Designing a minibinder against a bacterial plasmid stabilization protein

The starting design is an 86-residue helical minibinder that lays its first and third helices against a bacterial plasmid stabilization protein. Everything said here about structure and binding comes from prediction, and none of it has been measured.

Target sequence: MNSAKFDPEAQAEFLSAVMYYEKCQEGLGRRFRLLVESAVQKIVESPFIYRTLKAPFRRYLLPKFPYSIIYSIEPDHIRIIAVAHNKRKPGYWSNRFQNLQKSSDK

Starting design: MKKKKRLFRFYIKRARRMAKRFLREIAREYPRFEGKRKEIEKKLEKRFKEYEKALEKGKVDQPEDGILMDAIDIILEAIREARRFE

A model of the two together, with the target as the first chain:
């Protein structure tokens, strides 16, 4: 387990949050980006120690920002499913896991 | 090995498209940034092309999270530059 891959929606959430915080205050988006990068590194190093939601989802709660990293442990990588604001509807990201794993039925 | 390359290309494409979208959103909010946006977008496209070339040559093992971080750094630069016009 040596890499992380961001789902498309998680990439968008990450970039959107960085933009939001940097617009609020110069340097704040950079701090957010650094904290997310650090969180992802910690998850990759010790993927099983952080809070389990419902299988297969786990949550890393970011310090200092109201965001969580929602991830799952895949056979050969960590999948970052969401960079989720803590006040969003719980589980709003749950269909993302299903979309990437399903082959097209139609 | 071939399946991994296809997945990496997919992540590169998505990061590229997303970064371009955010640059254009910034330019809509800060219209005088449009000239600088084009410069930054060229830098972004050059970086993504280099990454795609390295991937095709097998010189990159795990490129997709690094390219996302590069895209985020470019967006941070863009916001900083845009605010200097307003």
């Amino acid at each position: 387990m040596n890499s992380a891959k961001f789902d498309p929606e998680a990439q968008a959430e990450f970039l959107s949050a960085v933009m939001y915080y940097e617009k609020c205050q110069e340097g704040l988006g950079r701090r957010f980006r650094l904290l997310v990068e650090s969180a992802v590194q910690k998850i990759v190093e010790s993927p099983f120690i952080y809070r389990t939601l419902k299988a297969p989802f786990r949550r890393y709660l970011l310090p200092k920002f109201p965001y969580s990293i929602i991830y799952s442990i895949e056979p050969d990588h960590i999948r970052i499913i969401a960079v989720a604001h803590n006040k969003r509807k719980p589980g709003y990201w749950s269909n993302r896991f299903q979309n990437l794993q399903k082959s097209s039925d139609k | 090995m071939k399946k991994k390359k296809r997945l990496f290309r997919f992540y590169i494409k998505r990061a590229r498209r997303m970064a371009k979208r955010f640059l254009r959103e910034i330019a809509r909010e800060y219209p005088r940034f449009e000239g600088k946006r084009k410069e930054i977008e060229k830098k972004l496209e050059k970086r993504f092309k280099e990454y795609e070339k390295a991937l095709e040559k097998g010189k990159v093992d795990q490129p997709e999270d690094g390219i996302l971080m590069d895209a985020i750094d470019i967006i941070l630069e863009a916001i900083r530059e845009a605010r200097r016009f307003e």

The binder's L68, M69, I72 and L76, on helix 3, cover a largely hydrophobic stretch of the target that includes F6, F14, L15 and V18. From helix 1, the binder's F22 rests against the target's L15, S16 and M19. Salt bridges link the binder's E29, E64, D73 and R80 to the target's K23, K5, R33 and E26, respectively. Each mutant alters the baseline, meaning the best design so far.

Q: Would R to H at position 21 tighten or loosen the predicted grip on the target?

A: Neither, likely. Neither side chain keeps in touch with the target, so the interface has little to gain or lose. The baseline stays.

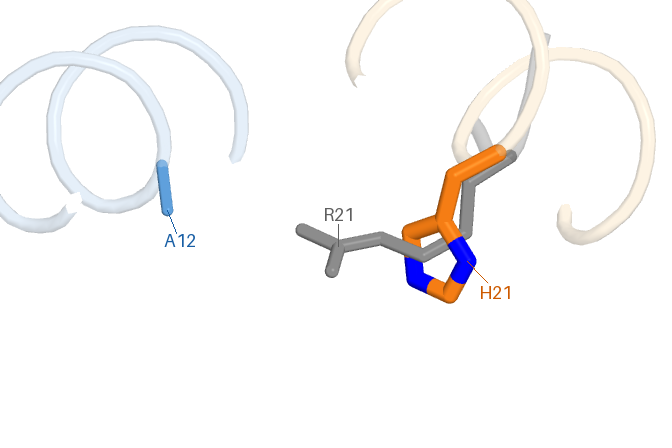
R to H at position 21 near the target's A12, with the old side chain gray, the new one orange and target residues blue. In every panel, a dashed line is a polar contact in that particular model; some don't hold up in repeat predictions, and the text doesn't count them.

Q: Is binding predicted to improve with F to I at position 22 and R to Q at position 80?

A: No, it is predicted to worsen. Isoleucine still reaches the target's L15 and M19 but loses S16, and neutral glutamine gives up the salt bridge to the target's E26. Either loss could be responsible, and neither mutation is kept.

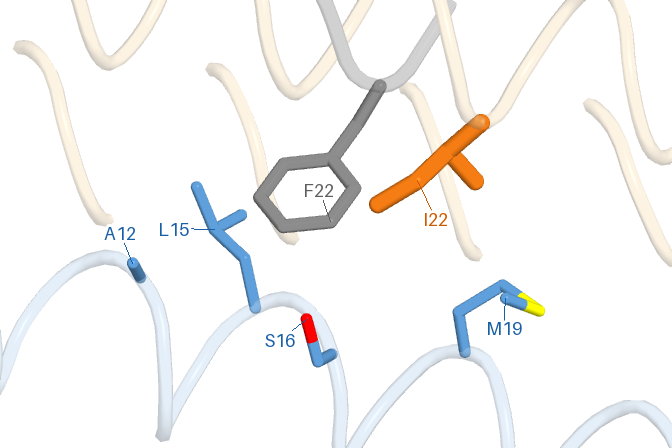
F to I at position 22, with the target's A12, L15, S16 and M19.

Q: Is the mutant with I to L at position 72 expected to bind less well than the baseline?

A: Yes, weaker binding is predicted. Leucine meets the same target residues, F14, L15, V18 and R33, while the binder's M69 loses touch with the target's F14. Leucine branches farther from the backbone than isoleucine, and that shape may fit less well here. Isoleucine stays.

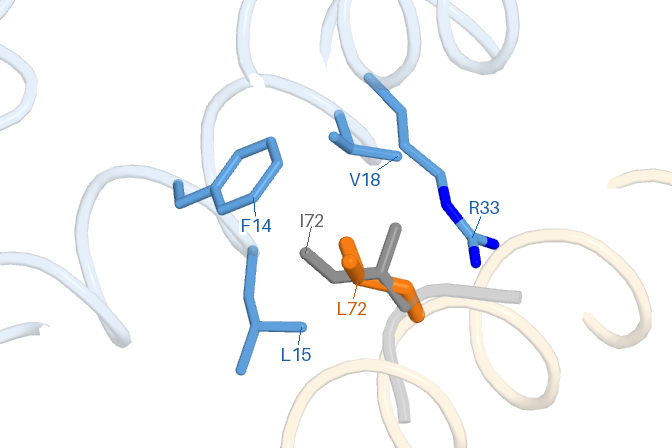
I to L at position 72, with the target's F14, L15, V18 and R33.

Q: Would L to N at position 68 with I to F at position 75 tighten or loosen the modelled grip?

A: Loosen it greatly, and the binder can no longer be placed reliably. The binder's L68 lies against the target's F6 and Q11, and its I75 against the target's M19. A polar amide may suit the first site poorly, or a ring may crowd the second. Both are dropped.

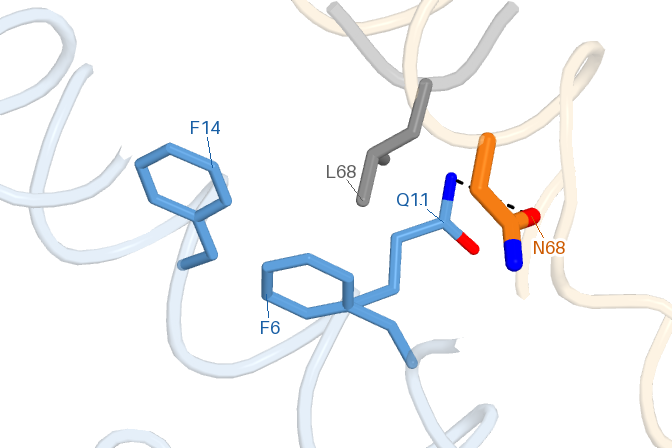
L to N at position 68, with the target's F6, Q11 and F14.

Q: Do E to S at position 29 and L to M at position 76 give better computed binding?

A: No, worse, and the binding pose becomes uncertain. Serine cannot form the salt bridge to the target's K23, and flexible methionine replaces a leucine nestled among the target's V18, E22, G29 and R30. The blame cannot be divided, and the baseline stands.

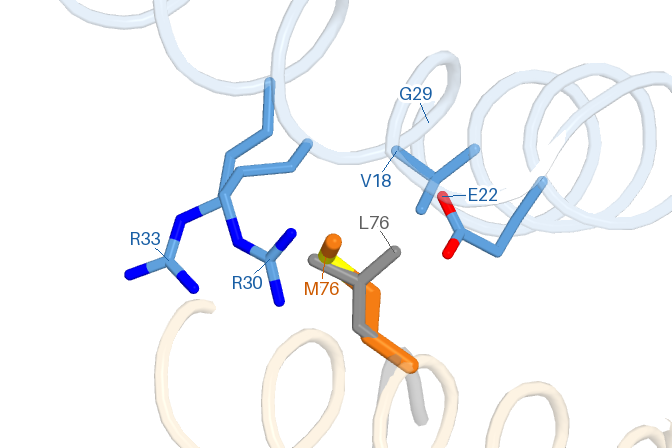
L to M at position 76, with the target's V18, E22, G29, R30 and R33.

Q: Is weaker binding predicted for I to V at position 72?

A: No, better binding is predicted. Valine is one carbon smaller, yet keeps the contacts with the target's F14, L15, V18 and R33. Since leucine fares worse, this site seems to prefer a compact side chain branched close to the backbone. V72 joins the baseline.

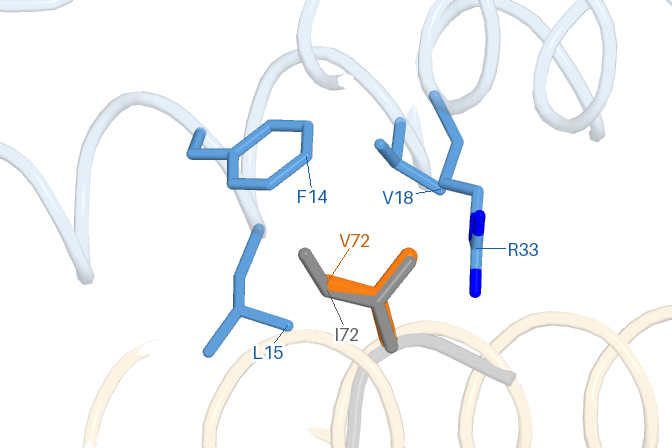
I to V at position 72, with the target's F14, L15, V18 and R33.

Q: Would E to S at position 64 firm up or loosen the predicted hold?

A: Neither, likely. In this baseline the glutamate only grazes the target's A4 and K5. Serine makes a hydrogen bond to the backbone of that A4, apparently an even trade, and is not adopted.

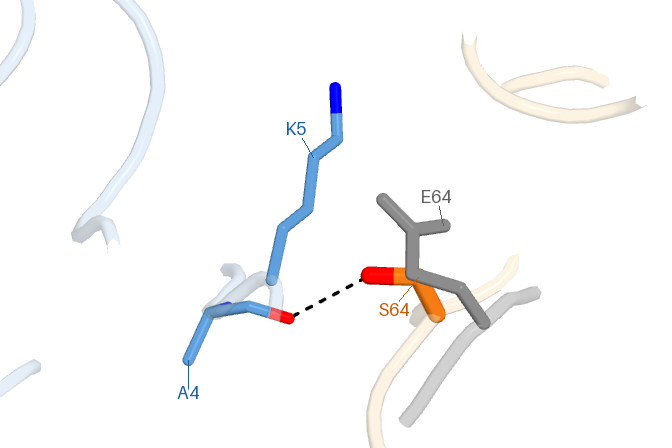
E to S at position 64, with the target's A4 and K5.

Q: Is the binder predicted to bind better with L to D at position 76?

A: No, far worse, with no dependable pose. Leucine provides a nonpolar surface for the target's V18, E22, G29 and R30. Aspartate probably pays heavily for burying a charge there, close to that acidic E22. Leucine stays.

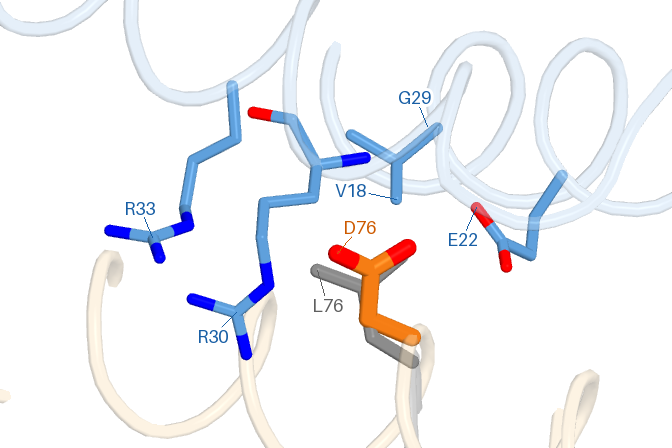
L to D at position 76, with the target's V18, E22, G29, R30 and R33.

Q: Is the mutant with F to L at position 22 and R to T at position 83 expected to bind less well than the baseline?

A: Yes, weaker binding is predicted. Like isoleucine earlier, leucine keeps the target's L15 and M19 but misses S16. Threonine loses the arginine's hydrogen bond to the backbone of the target's E22. Shorter reach at either position could explain the result, and both are discarded.

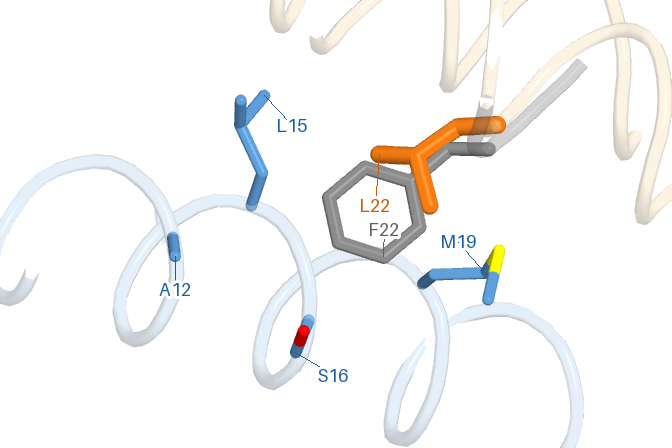
F to L at position 22, with the target's A12, L15, S16 and M19.

Q: Would A to S at position 15 tighten or loosen the computed grip?

A: Tighten it. Both residues merely brush the target's Q11, so the local contacts do not explain the gain. Elsewhere, the binder's I75 and I79 pick up the target's L15 and K23, respectively, perhaps through a small change in seating. S15 is carried forward.

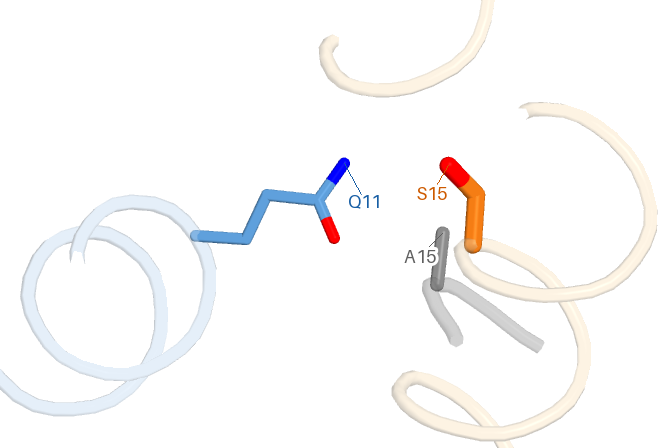
A to S at position 15, with the target's Q11.

Q: Is binding predicted to be better with R to N at position 14?

A: No, about the same. Asparagine stays against the target's P8 and adds a hydrogen bond to its Q11, but the binder's M18 loses the target's Q11 and L15. Gains and losses may cancel, and arginine remains.

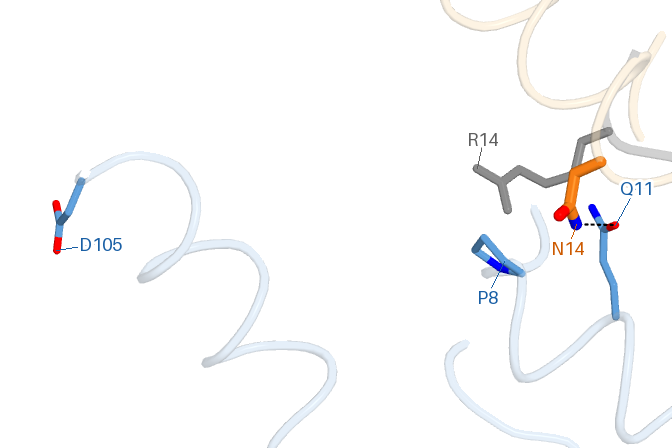
R to N at position 14, with the target's P8, Q11 and D105.

Q: Are K to I at position 43 and I to V at position 75 together expected to weaken binding?

A: No, better binding is expected. Position 43, on helix 2, makes no lasting contact with the target either way. V75 touches the target's M19 as well as L15, and the binder's Y11 gains hydrogen bonds to the target's Q11 and F6 backbone. A smaller residue at 75 may let the helices settle, though the credit cannot be assigned to one mutation. Both enter the baseline.

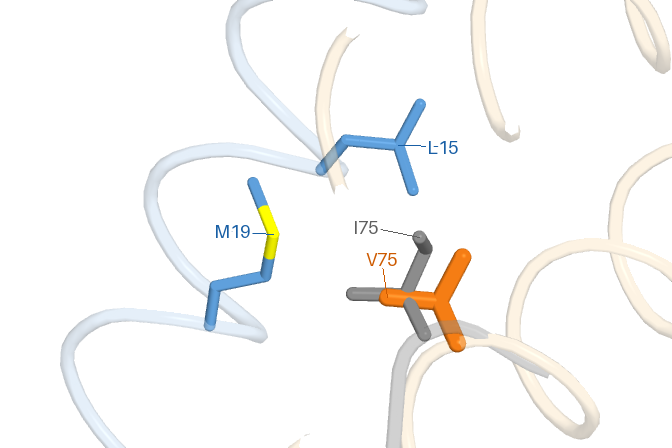
I to V at position 75, with the target's L15 and M19.

Q: Would S to V at position 15 with E to S at position 64 tighten or loosen the predicted grip?

A: Loosen it. By now the binder's S15 hydrogen-bonds to the target's Q11, which valine's side chain cannot do, and the binder's Y11 loses its new hydrogen bonds too. S64 gives up contact with the target's K5. That mutation made little difference in an earlier baseline, so valine is the likelier cause. Neither is kept.

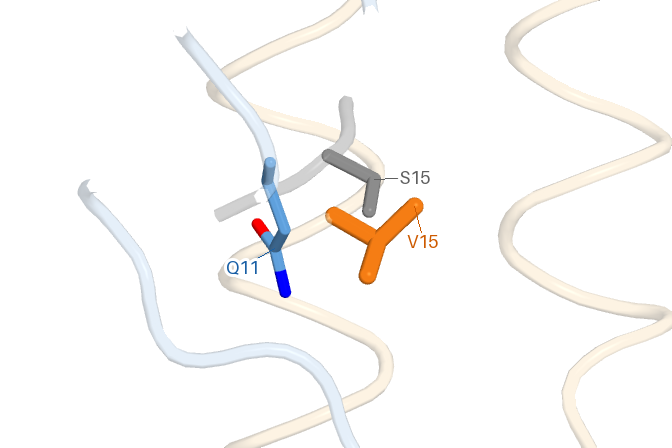
S to V at position 15, with the target's Q11 and the old binder laid onto the new pose.

Q: Is modelled binding better with F to L at position 22 and L to Y at position 76?

A: No, far worse, and no trustworthy pose emerges. The binder's F22 here lies against the target's M19 and K23, and its L76 against the target's V18, E22, G29, R30 and R33. An earlier mutant carrying leucine at 22 held its pose, which suggests, without proving, that tyrosine is too bulky at 76. The baseline is unchanged.

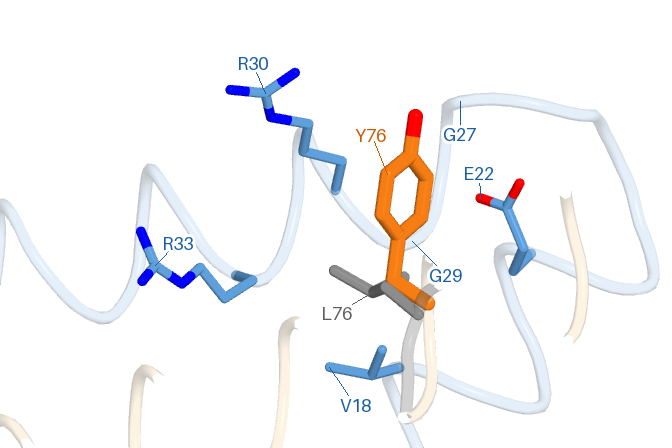
L to Y at position 76, with the target's V18, E22, G27, G29, R30 and R33.

Q: Is the mutant with L to V at position 68 and M to S at position 69 expected to bind less well than the baseline?

A: Yes, much weaker binding is predicted. Valine keeps the target's F6, Q11 and F14 within reach. Serine retains only the target's E37, abandoning methionine's contacts with F6, F14 and R33. Uncovering those aromatic rings is a plausible cause, though valine may contribute. Both are set aside.

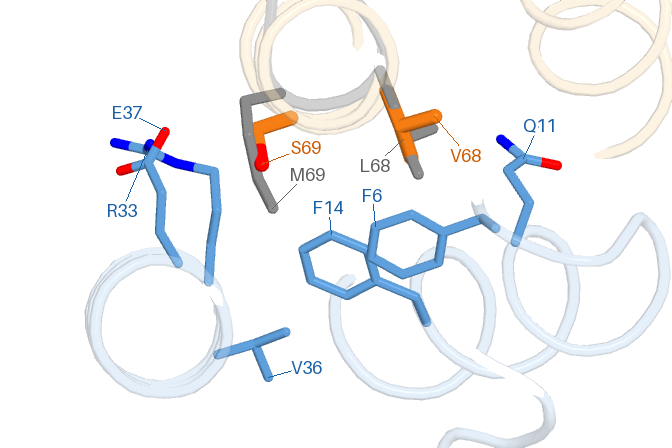
M to S at position 69 and L to V at position 68, with the target's F6, Q11, F14, R33, V36 and E37.

Q: Would S to V at position 15, on its own, tighten or loosen the computed grip?

A: Loosen it greatly. Valine touches the target's L15 but forfeits the hydrogen bond to its Q11, and the binder's Y11 again loses the target's F6 backbone. The site seems to want something small and polar. Why the drop exceeds that of the double mutant is unclear. Serine stays.

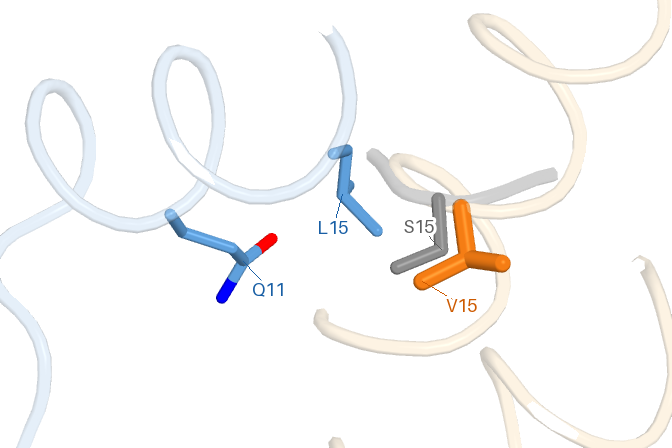
S to V at position 15, with the target's Q11 and L15.

Q: Does predicted binding improve with K to E at position 3 and L to E at position 7?

A: Yes, it improves. E3 stays clear of the target and E7 only skims the target's K5. However, the binder's K4 gains a salt bridge to the target's D76, and the binder's R14 a hydrogen bond to the target's F6 backbone. Added negative charge may help this very basic end of helix 1 settle near the target's K5. Both mutations are carried forward, their separate effects unknown.

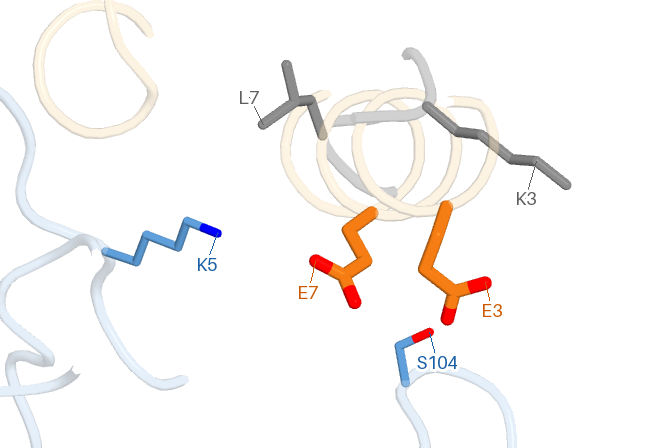
L to E at position 7 and K to E at position 3, with the target's K5 and S104 and the old binder laid onto the new pose.

Q: Is weaker binding predicted for Q to I at position 62?

A: Yes, weaker binding is predicted. This loop position has no persistent target contact with either residue, and the target's M19 merely trades the binder's I79 for V75. The contacts offer no clear explanation, and glutamine stays.

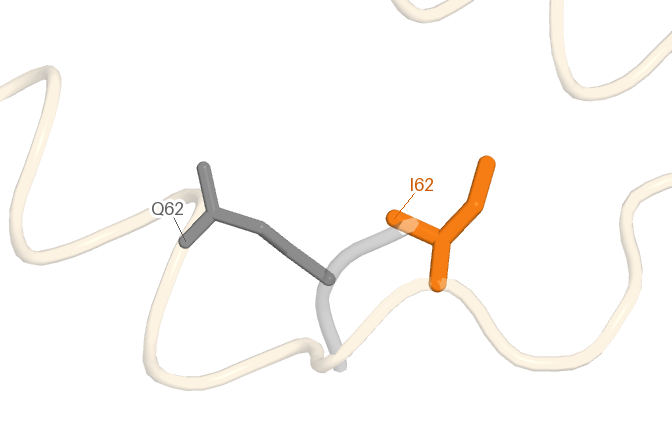
Q to I at position 62, with no target residue close enough to be drawn.

The best design overall carries K to E at position 3, L to E at 7, A to S at 15, K to I at 43, and I to V at both 72 and 75. It is predicted to bind far better than the start, with a confidently modelled interface.

Final design: MKEKKREFRFYIKRSRRMAKRFLREIAREYPRFEGKRKEIEKILEKRFKEYEKALEKGKVDQPEDGILMDAVDIVLEAIREARRFE

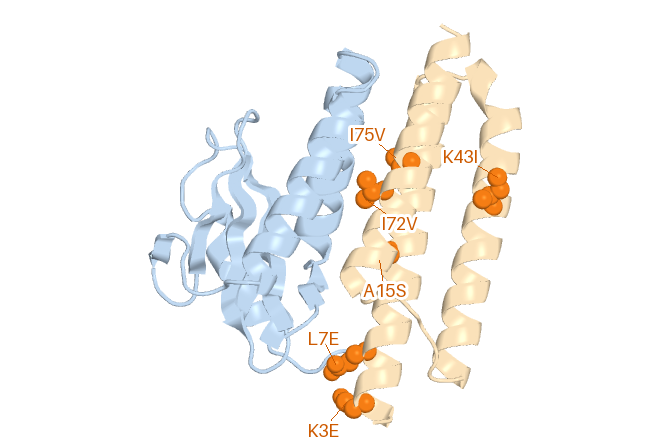
The whole final complex, with the target pale blue, the binder pale orange and the side chains that differ from the start as orange spheres.

For this target, the predictions favor a closely fitted hydrophobic face on helix 3. At binder position 72 they prefer compact valine against the target's F14, L15 and V18, and at 76 leucine beside the target's V18 and G29. Binder residues L68, M69 and V75 complete that face, with F22 joining from helix 1, though evidence for these comes only from paired mutations.

Around this core, they favor a small polar serine at binder position 15, facing the target's Q11. The best model also has the binder's Y11 and R14 bonding to the target's F6 backbone, an acidic pair at binder positions 3 and 7, and salt bridges to the target's K5, E22, K23, R33 and D76. The predictions argue against aspartate at binder position 76, leucine at 72, valine at 15 and isoleucine at 62, and less firmly against bulky rings at 75 or 76 and smaller side chains at 22, 68 or 69.